Student: The target is a phage head-tail adaptor: MTQIFDPGRMTTRLVLEAPVEMPDGQGGAAVTWEAVRSLWARVEPVRVSERQEAGAESATNSHRIWIWFREDVVAGQRFRKGARLFAVKLVRDPDETQRFLVCHCEEAAA
The starting minibinder is: SPEFRYNVLKKLDKLLQEAKKMPSKKKAIKKHLKELKKIRAELIKEGYDVLEVFDSVFEPKNPMYQAVEKLQ

The two are predicted to dock like this:
Amino acid sequence: MTQIFDPGRMTTRLVLEAPVEMPDGQGGAAVTWEAVRSLWARVEPVRVSERQEAGAESATNSHRIWIWFREDVVAGQRFRKGARLFAVKLVRDPDETQRFLVCHCEEAAA
Amino acid sequence: SPEFRYNVLKKLDKLLQEAKKMPSKKKAIKKHLKELKKIRAELIKEGYDVLEVFDSVFEPKNPMYQAVEKLQ
């Protein structure tokens, strides 16, 4: 079942960050992260039953992060909530209305 | 308050949906400018950062965001 997008559930303030590669002076590149925007979002953990139904094999901490529609959120970015980081793996507009997005994210282990 | 924030976000979401129905984004702004100004005034009165709240619903390139930004 597809959940209904509800503005009242957008209760978490997140910082969207984008990776920036900088030369490290040694022939390689370091990645730094630049804040793009702060925004209200809903952070929803992926339930074990949903992972099993979708055939998911990952043992990582998967989250769906719900935001209003925007074009500047793409895979490879991350959301930050304090010390918690959510790597954006896939961005979907599940009902194709350009009202909201669901970002499929993986949380790094603490 | 959480109730105020919720009501503002609902109003902004409604404006986003109404703008999608318009044939151009300029016409959407013209139709809704009074409501945008009212929401801005309410946010200022309650001590919120106006653009920070708007940015959750509207991208910076969105004419709704830009119209409010020009009022700042």

Tutor: All structures and binding effects here are predictions, so experiments might show something different.

Student: How would you characterise the impact of the binder mutations Asp13Tyr and Ser56Leu on the bound state?

Tutor: It is predicted to be greatly destabilised. In the parent sequence, Asp13 on helix 1 touches target Pro7, hydrogen-bonds to Trp68 and forms a salt bridge with Arg99. Ser56 on helix 3 hydrogen-bonds to target Arg13 and the Trp40 backbone. Bulkier residues could disrupt both sites, but the mutant cannot be placed reliably, and neither mutation can be blamed alone.

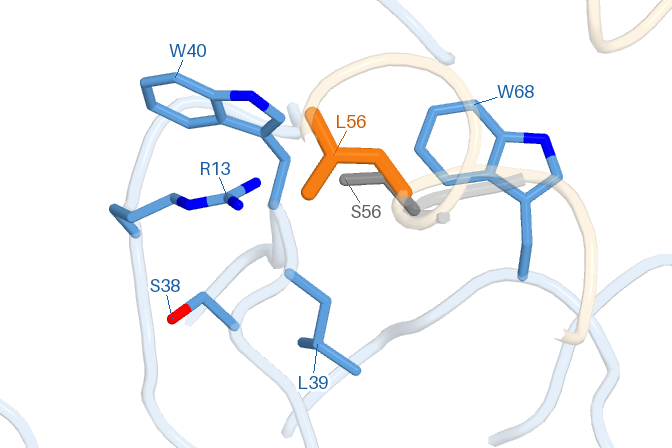
Ser56Leu laid onto the parent's pose near target Arg13, Leu39 and Trp40, with the old side chain gray, the new one orange and target residues blue. Only one of the repeated predictions is pictured each time, with dashes for its possible hydrogen bonds; some don't hold up in repeat predictions, and the text doesn't count them.

Student: Does Gln17Ser give the target a stronger partner than the parent sequence?

Tutor: No, a weaker one is predicted. Gln17 on helix 1 rests against target Arg99. Serine may be too short to reach it, though the mutant's pose is uncertain.

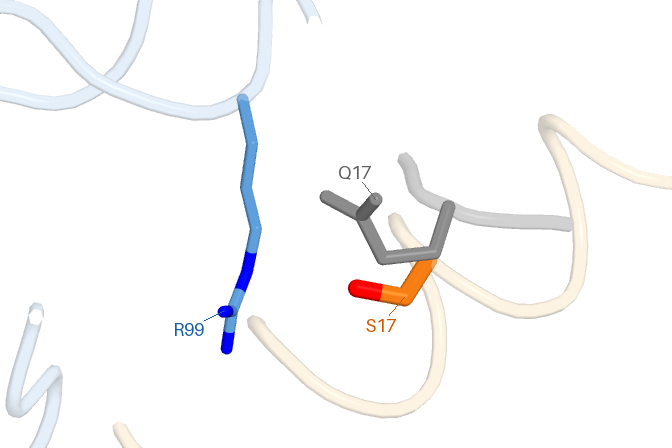
Gln17Ser beside target Arg99.

Student: How's binding affected by Glu52Gly with Glu59Asp?

Tutor: Very negatively, in the prediction. Glu52 on helix 3 forms a salt bridge with target Arg13, while the binder's loop residue Glu59 lies against target Arg70, near the acidic Glu71 and Asp72. Glycine gives up the side chain and may loosen the helix, and aspartate keeps the charge with less reach. No dependable pose emerges, and the two effects cannot be separated.

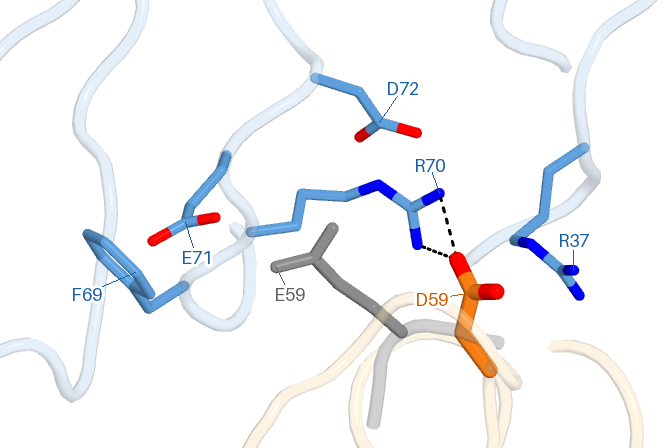
Glu59Asp near target Arg70, Glu71 and Asp72.

Student: What does Lys20Arg do to the bound state?

Tutor: Its computed stability is essentially unaltered. Both residues reach from helix 1 to hydrogen-bond with the backbone of target Thr97 and Gln98. Arginine adds packing against Gln98 and Arg99 without evident benefit, so lysine stays.

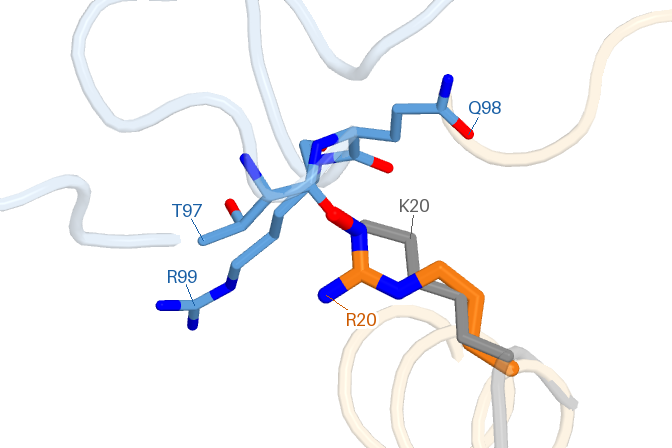
Lys20Arg beside target Thr97, Gln98 and Arg99.

Student: Could you check whether Asp13Ala makes a stronger partner?

Tutor: It makes a weaker one, as modelled. The mutant's placement is unclear, but a methyl group can neither hydrogen-bond to target Trp68 nor pair with Arg99, which suggests that aspartate's polar contacts matter.

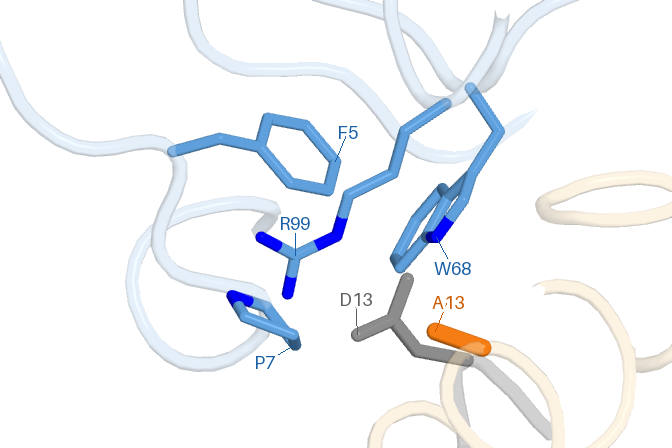
Asp13Ala laid onto the parent's pose near target Pro7, Trp68 and Arg99.

Student: How's binding affected by Arg5Tyr?

Tutor: Predicted binding falls sharply. Arg5 on helix 1 lies against target Trp40. A rigid aromatic ring may fit poorly where a flexible chain can adapt, but there is no trustworthy pose to confirm that.

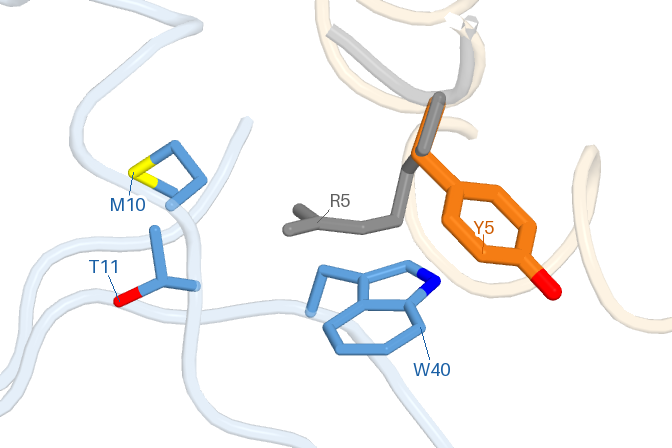
Arg5Tyr laid onto the parent's pose near target Met10, Thr11 and Trp40.

Student: How would you characterise the impact of Arg5Leu with Leu9Met?

Tutor: The modelled bound state is greatly stabilised, and this mutant becomes the parent sequence. Leu5 keeps the contact with target Trp40 and adds Thr11. Met9, a turn along helix 1, keeps target Trp40 and Trp68 and adds Gly8. Binder Tyr6 also gains a hydrogen bond, and Lys10 a salt bridge, to target Asp6. The nonpolar pair probably fits the tryptophan surface better, though neither mutation can take sole credit.

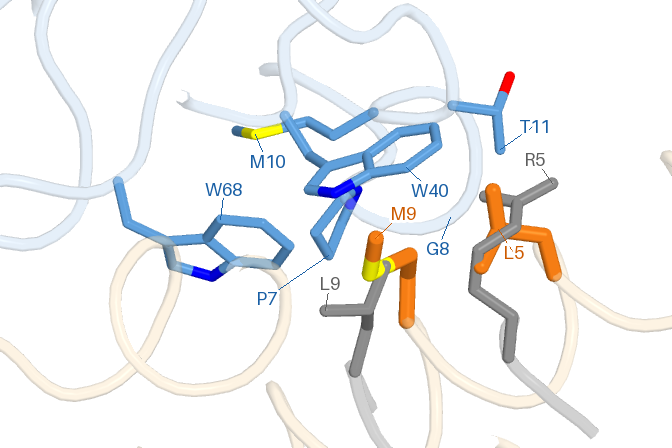
Arg5Leu and Leu9Met near target Gly8, Thr11, Trp40 and Trp68.

Student: Do Tyr6Arg and Glu52Asn give the target a stronger partner than this new parent?

Tutor: No, the prediction is a far weaker one, with no settled pose. Tyr6 on helix 1 contacts target Asp6, Gly8 and Arg9, while Glu52 pairs with target Arg13 and hydrogen-bonds to Ser38. Arginine might be repelled by Arg9, and asparagine is shorter than glutamate and less suited to a helix. Either could contribute.

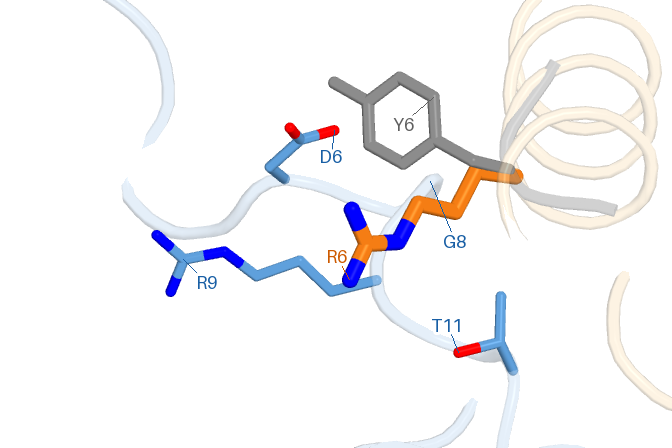
Tyr6Arg laid onto the parent's pose near target Asp6, Gly8 and Arg9.

Student: How's binding affected by Lys10Gln with Glu59Phe?

Tutor: It isn't, really, according to the prediction, so neither is kept. On helix 1, Gln10 replaces the salt bridge to target Asp6 with a hydrogen bond and adds contact with Pro7. Phe59 still meets target Arg70 and adds Asp72, while binder Met9 loses touch with target Gly8. These changes may be minor, or they may cancel.

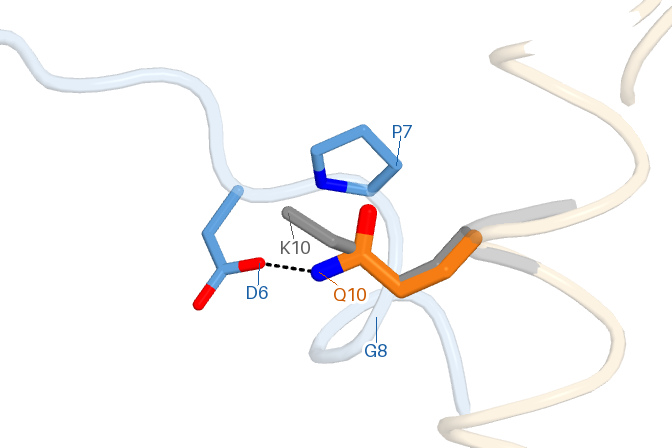
Lys10Gln beside target Asp6, Pro7 and Gly8.

Student: What is the impact of Ser56Met on the bound state?

Tutor: It is expected to be severely destabilised. Ser56 sits against target Trp40 and hydrogen-bonds to its backbone. Methionine has no hydroxyl and needs more room. Its pose is unresolved, but a tight polar site would also fit the result for the mutant containing Ser56Leu.

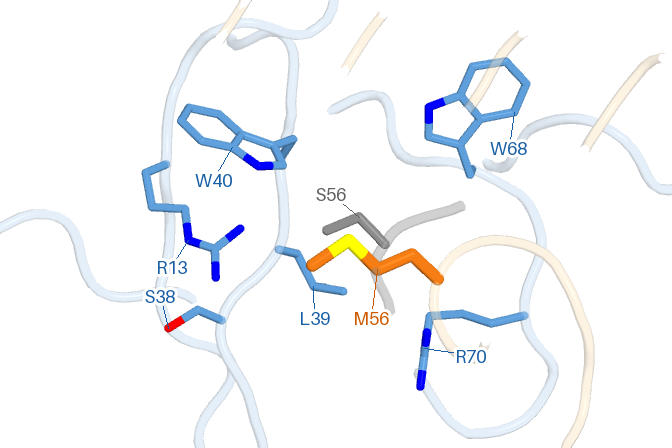
Ser56Met near target Ser38, Leu39, Trp40 and Trp68.

Student: Could you check whether Glu52Leu gives a stronger partner?

Tutor: It gives a much weaker one in the prediction. Glu52 bonds with target Arg13 and Ser38, and leucine can make neither polar interaction. That loss may matter in this parent, but without a reliable pose the cause stays open.

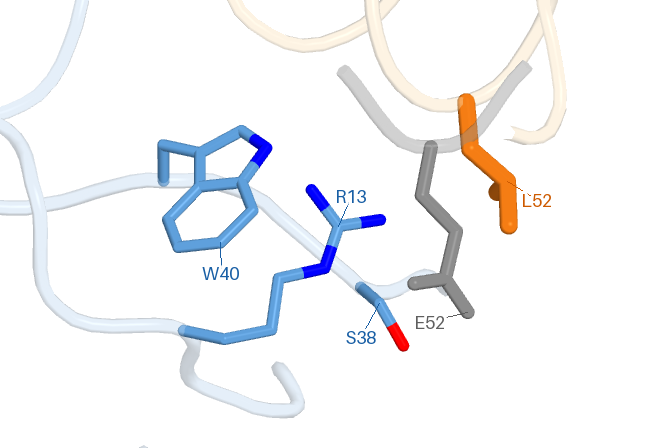
Glu52Leu near target Arg13, Ser38 and Trp40.

Student: How's binding affected by Glu59Gly?

Tutor: Positively, as computed, so Gly59 joins Leu5 and Met9 in the parent sequence. Glutamate leans on target Arg70, whereas glycine hardly grazes it. Binder Tyr6 and Met9 also lose packing with target Asp6 and Gly8, respectively. The contacts don't explain the gain. Perhaps the loop benefits from glycine's backbone freedom.

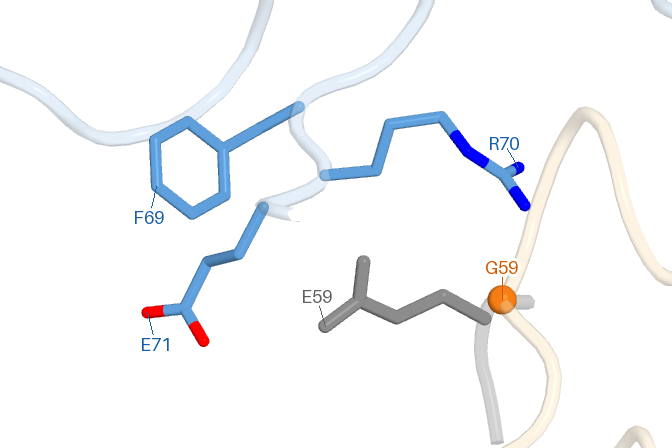
Glu59Gly near target Phe69, Arg70 and Glu71.

Student: How would you characterise the impact of Leu5Val?

Tutor: The modelled bound state is destabilised. Leucine spans target Thr11 and Trp40, but valine reaches only Trp40. Its shorter reach and poorer fit to helices probably outweigh the contacts gained elsewhere, such as binder Met9 with target Met10.

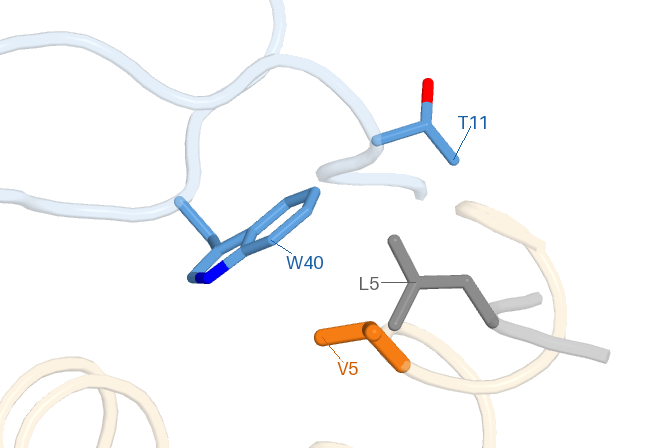
Leu5Val beside target Thr11 and Trp40.

Student: Does Met9Glu with Asp13Thr give the target a stronger partner?

Tutor: No, a far weaker one is expected. Met9 covers target Trp40 and Trp68, where burying a charge is likely to be costly. Threonine also cannot reproduce Asp13's salt bridge to target Arg99. Both explanations are plausible, though the mutant has no well-defined bound position.

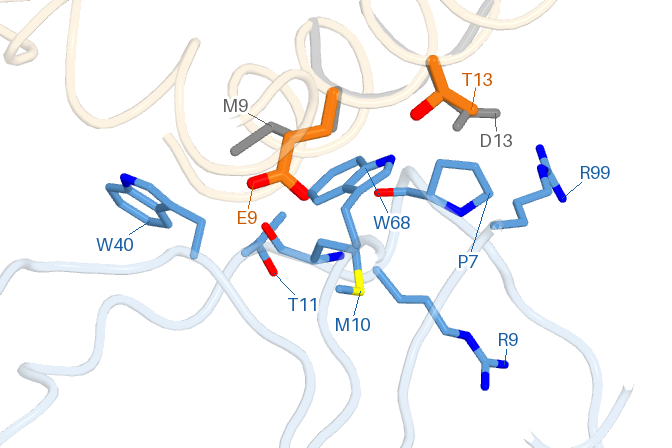
Met9Glu and Asp13Thr laid onto the parent's pose near target Pro7, Trp40, Trp68 and Arg99.

Student: How's binding affected by Glu52Ile?

Tutor: Hardly at all in the prediction, and Glu52 stays. Isoleucine loses the salt bridge to target Arg13 but still nestles against Ser38, so the bridge seems dispensable here. The contacts don't explain why leucine fares so much worse. Side-chain shape could matter, as could the parent sequence, which now carries Gly59.

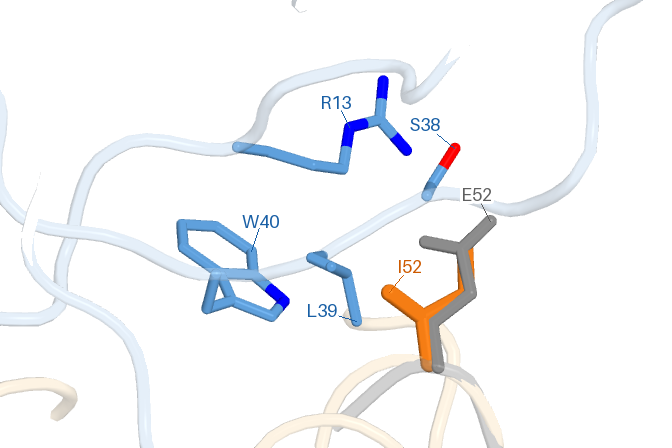
Glu52Ile near target Arg13, Ser38, Leu39 and Trp40.

Student: What do Tyr6Ile and Lys10His do to the bound state?

Tutor: They leave its predicted stability about the same, and neither is carried forward. Both positions still touch target Gly8, His10 adds target Pro7, and binder Ser56 picks up target Leu39. This edge of helix 1 appears to accept some variety.

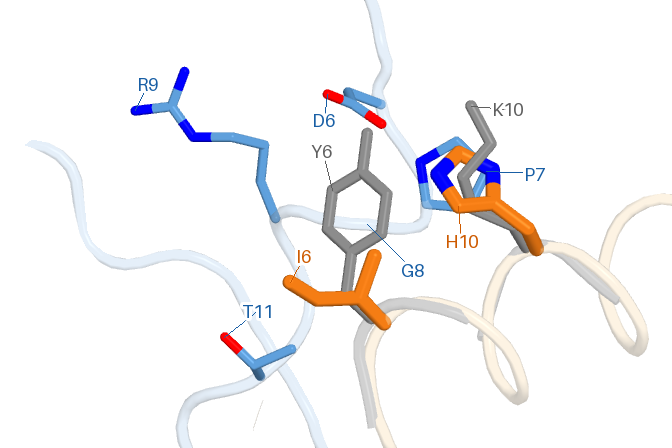
Tyr6Ile and Lys10His near target Asp6, Pro7, Gly8 and Arg9.

Student: Which design ranks best overall?

Tutor: The one carrying Arg5Leu, Leu9Met and Glu59Gly, which has a confidently modelled interface and is predicted to bind far better than the start. Its sequence is: SPEFLYNVMKKLDKLLQEAKKMPSKKKAIKKHLKELKKIRAELIKEGYDVLEVFDSVFGPKNPMYQAVEKLQ

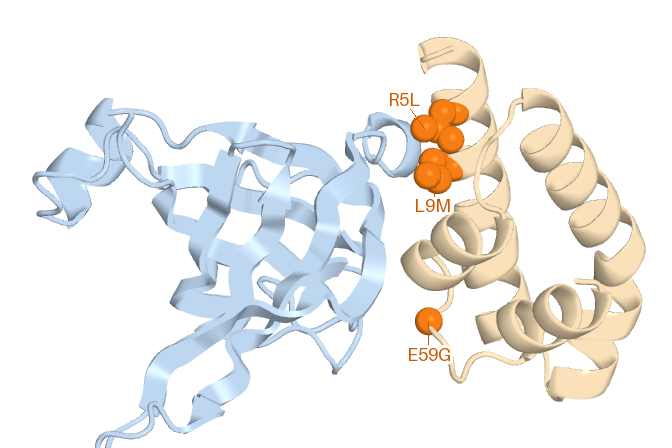
The whole final complex, with the target pale blue, the binder pale orange and the changes Arg5Leu, Leu9Met and Glu59Gly as orange spheres.

Student: What does this target want from a binder?

Tutor: The predictions favor nonpolar cover for target Trp40 and Trp68, supplied by binder Leu5 and Met9 alongside Tyr48, Val53 and Val57. Around that patch they favor polar residues of the appropriate reach: Asp13 bonding to target Trp68 and Arg99, Gln17 lying against Arg99, and a small Ser56 bonding to the target's Trp40 backbone. Binder Asp55 also pairs with target Arg37 and Arg70, though no mutant tests it.

Glycine is preferred at binder position 59. Glutamate is the dependable choice at 52, although isoleucine matches it in the Gly59 parent. Position 20 accepts lysine or arginine, and 6 and 10 tolerate some paired changes.

The predictions argue against tyrosine or valine at 5, alanine at 13, serine at 17, leucine at 52 and bulk at 56. Arginine at 6 and glutamate at 9 also look risky, but that evidence comes only from double mutants.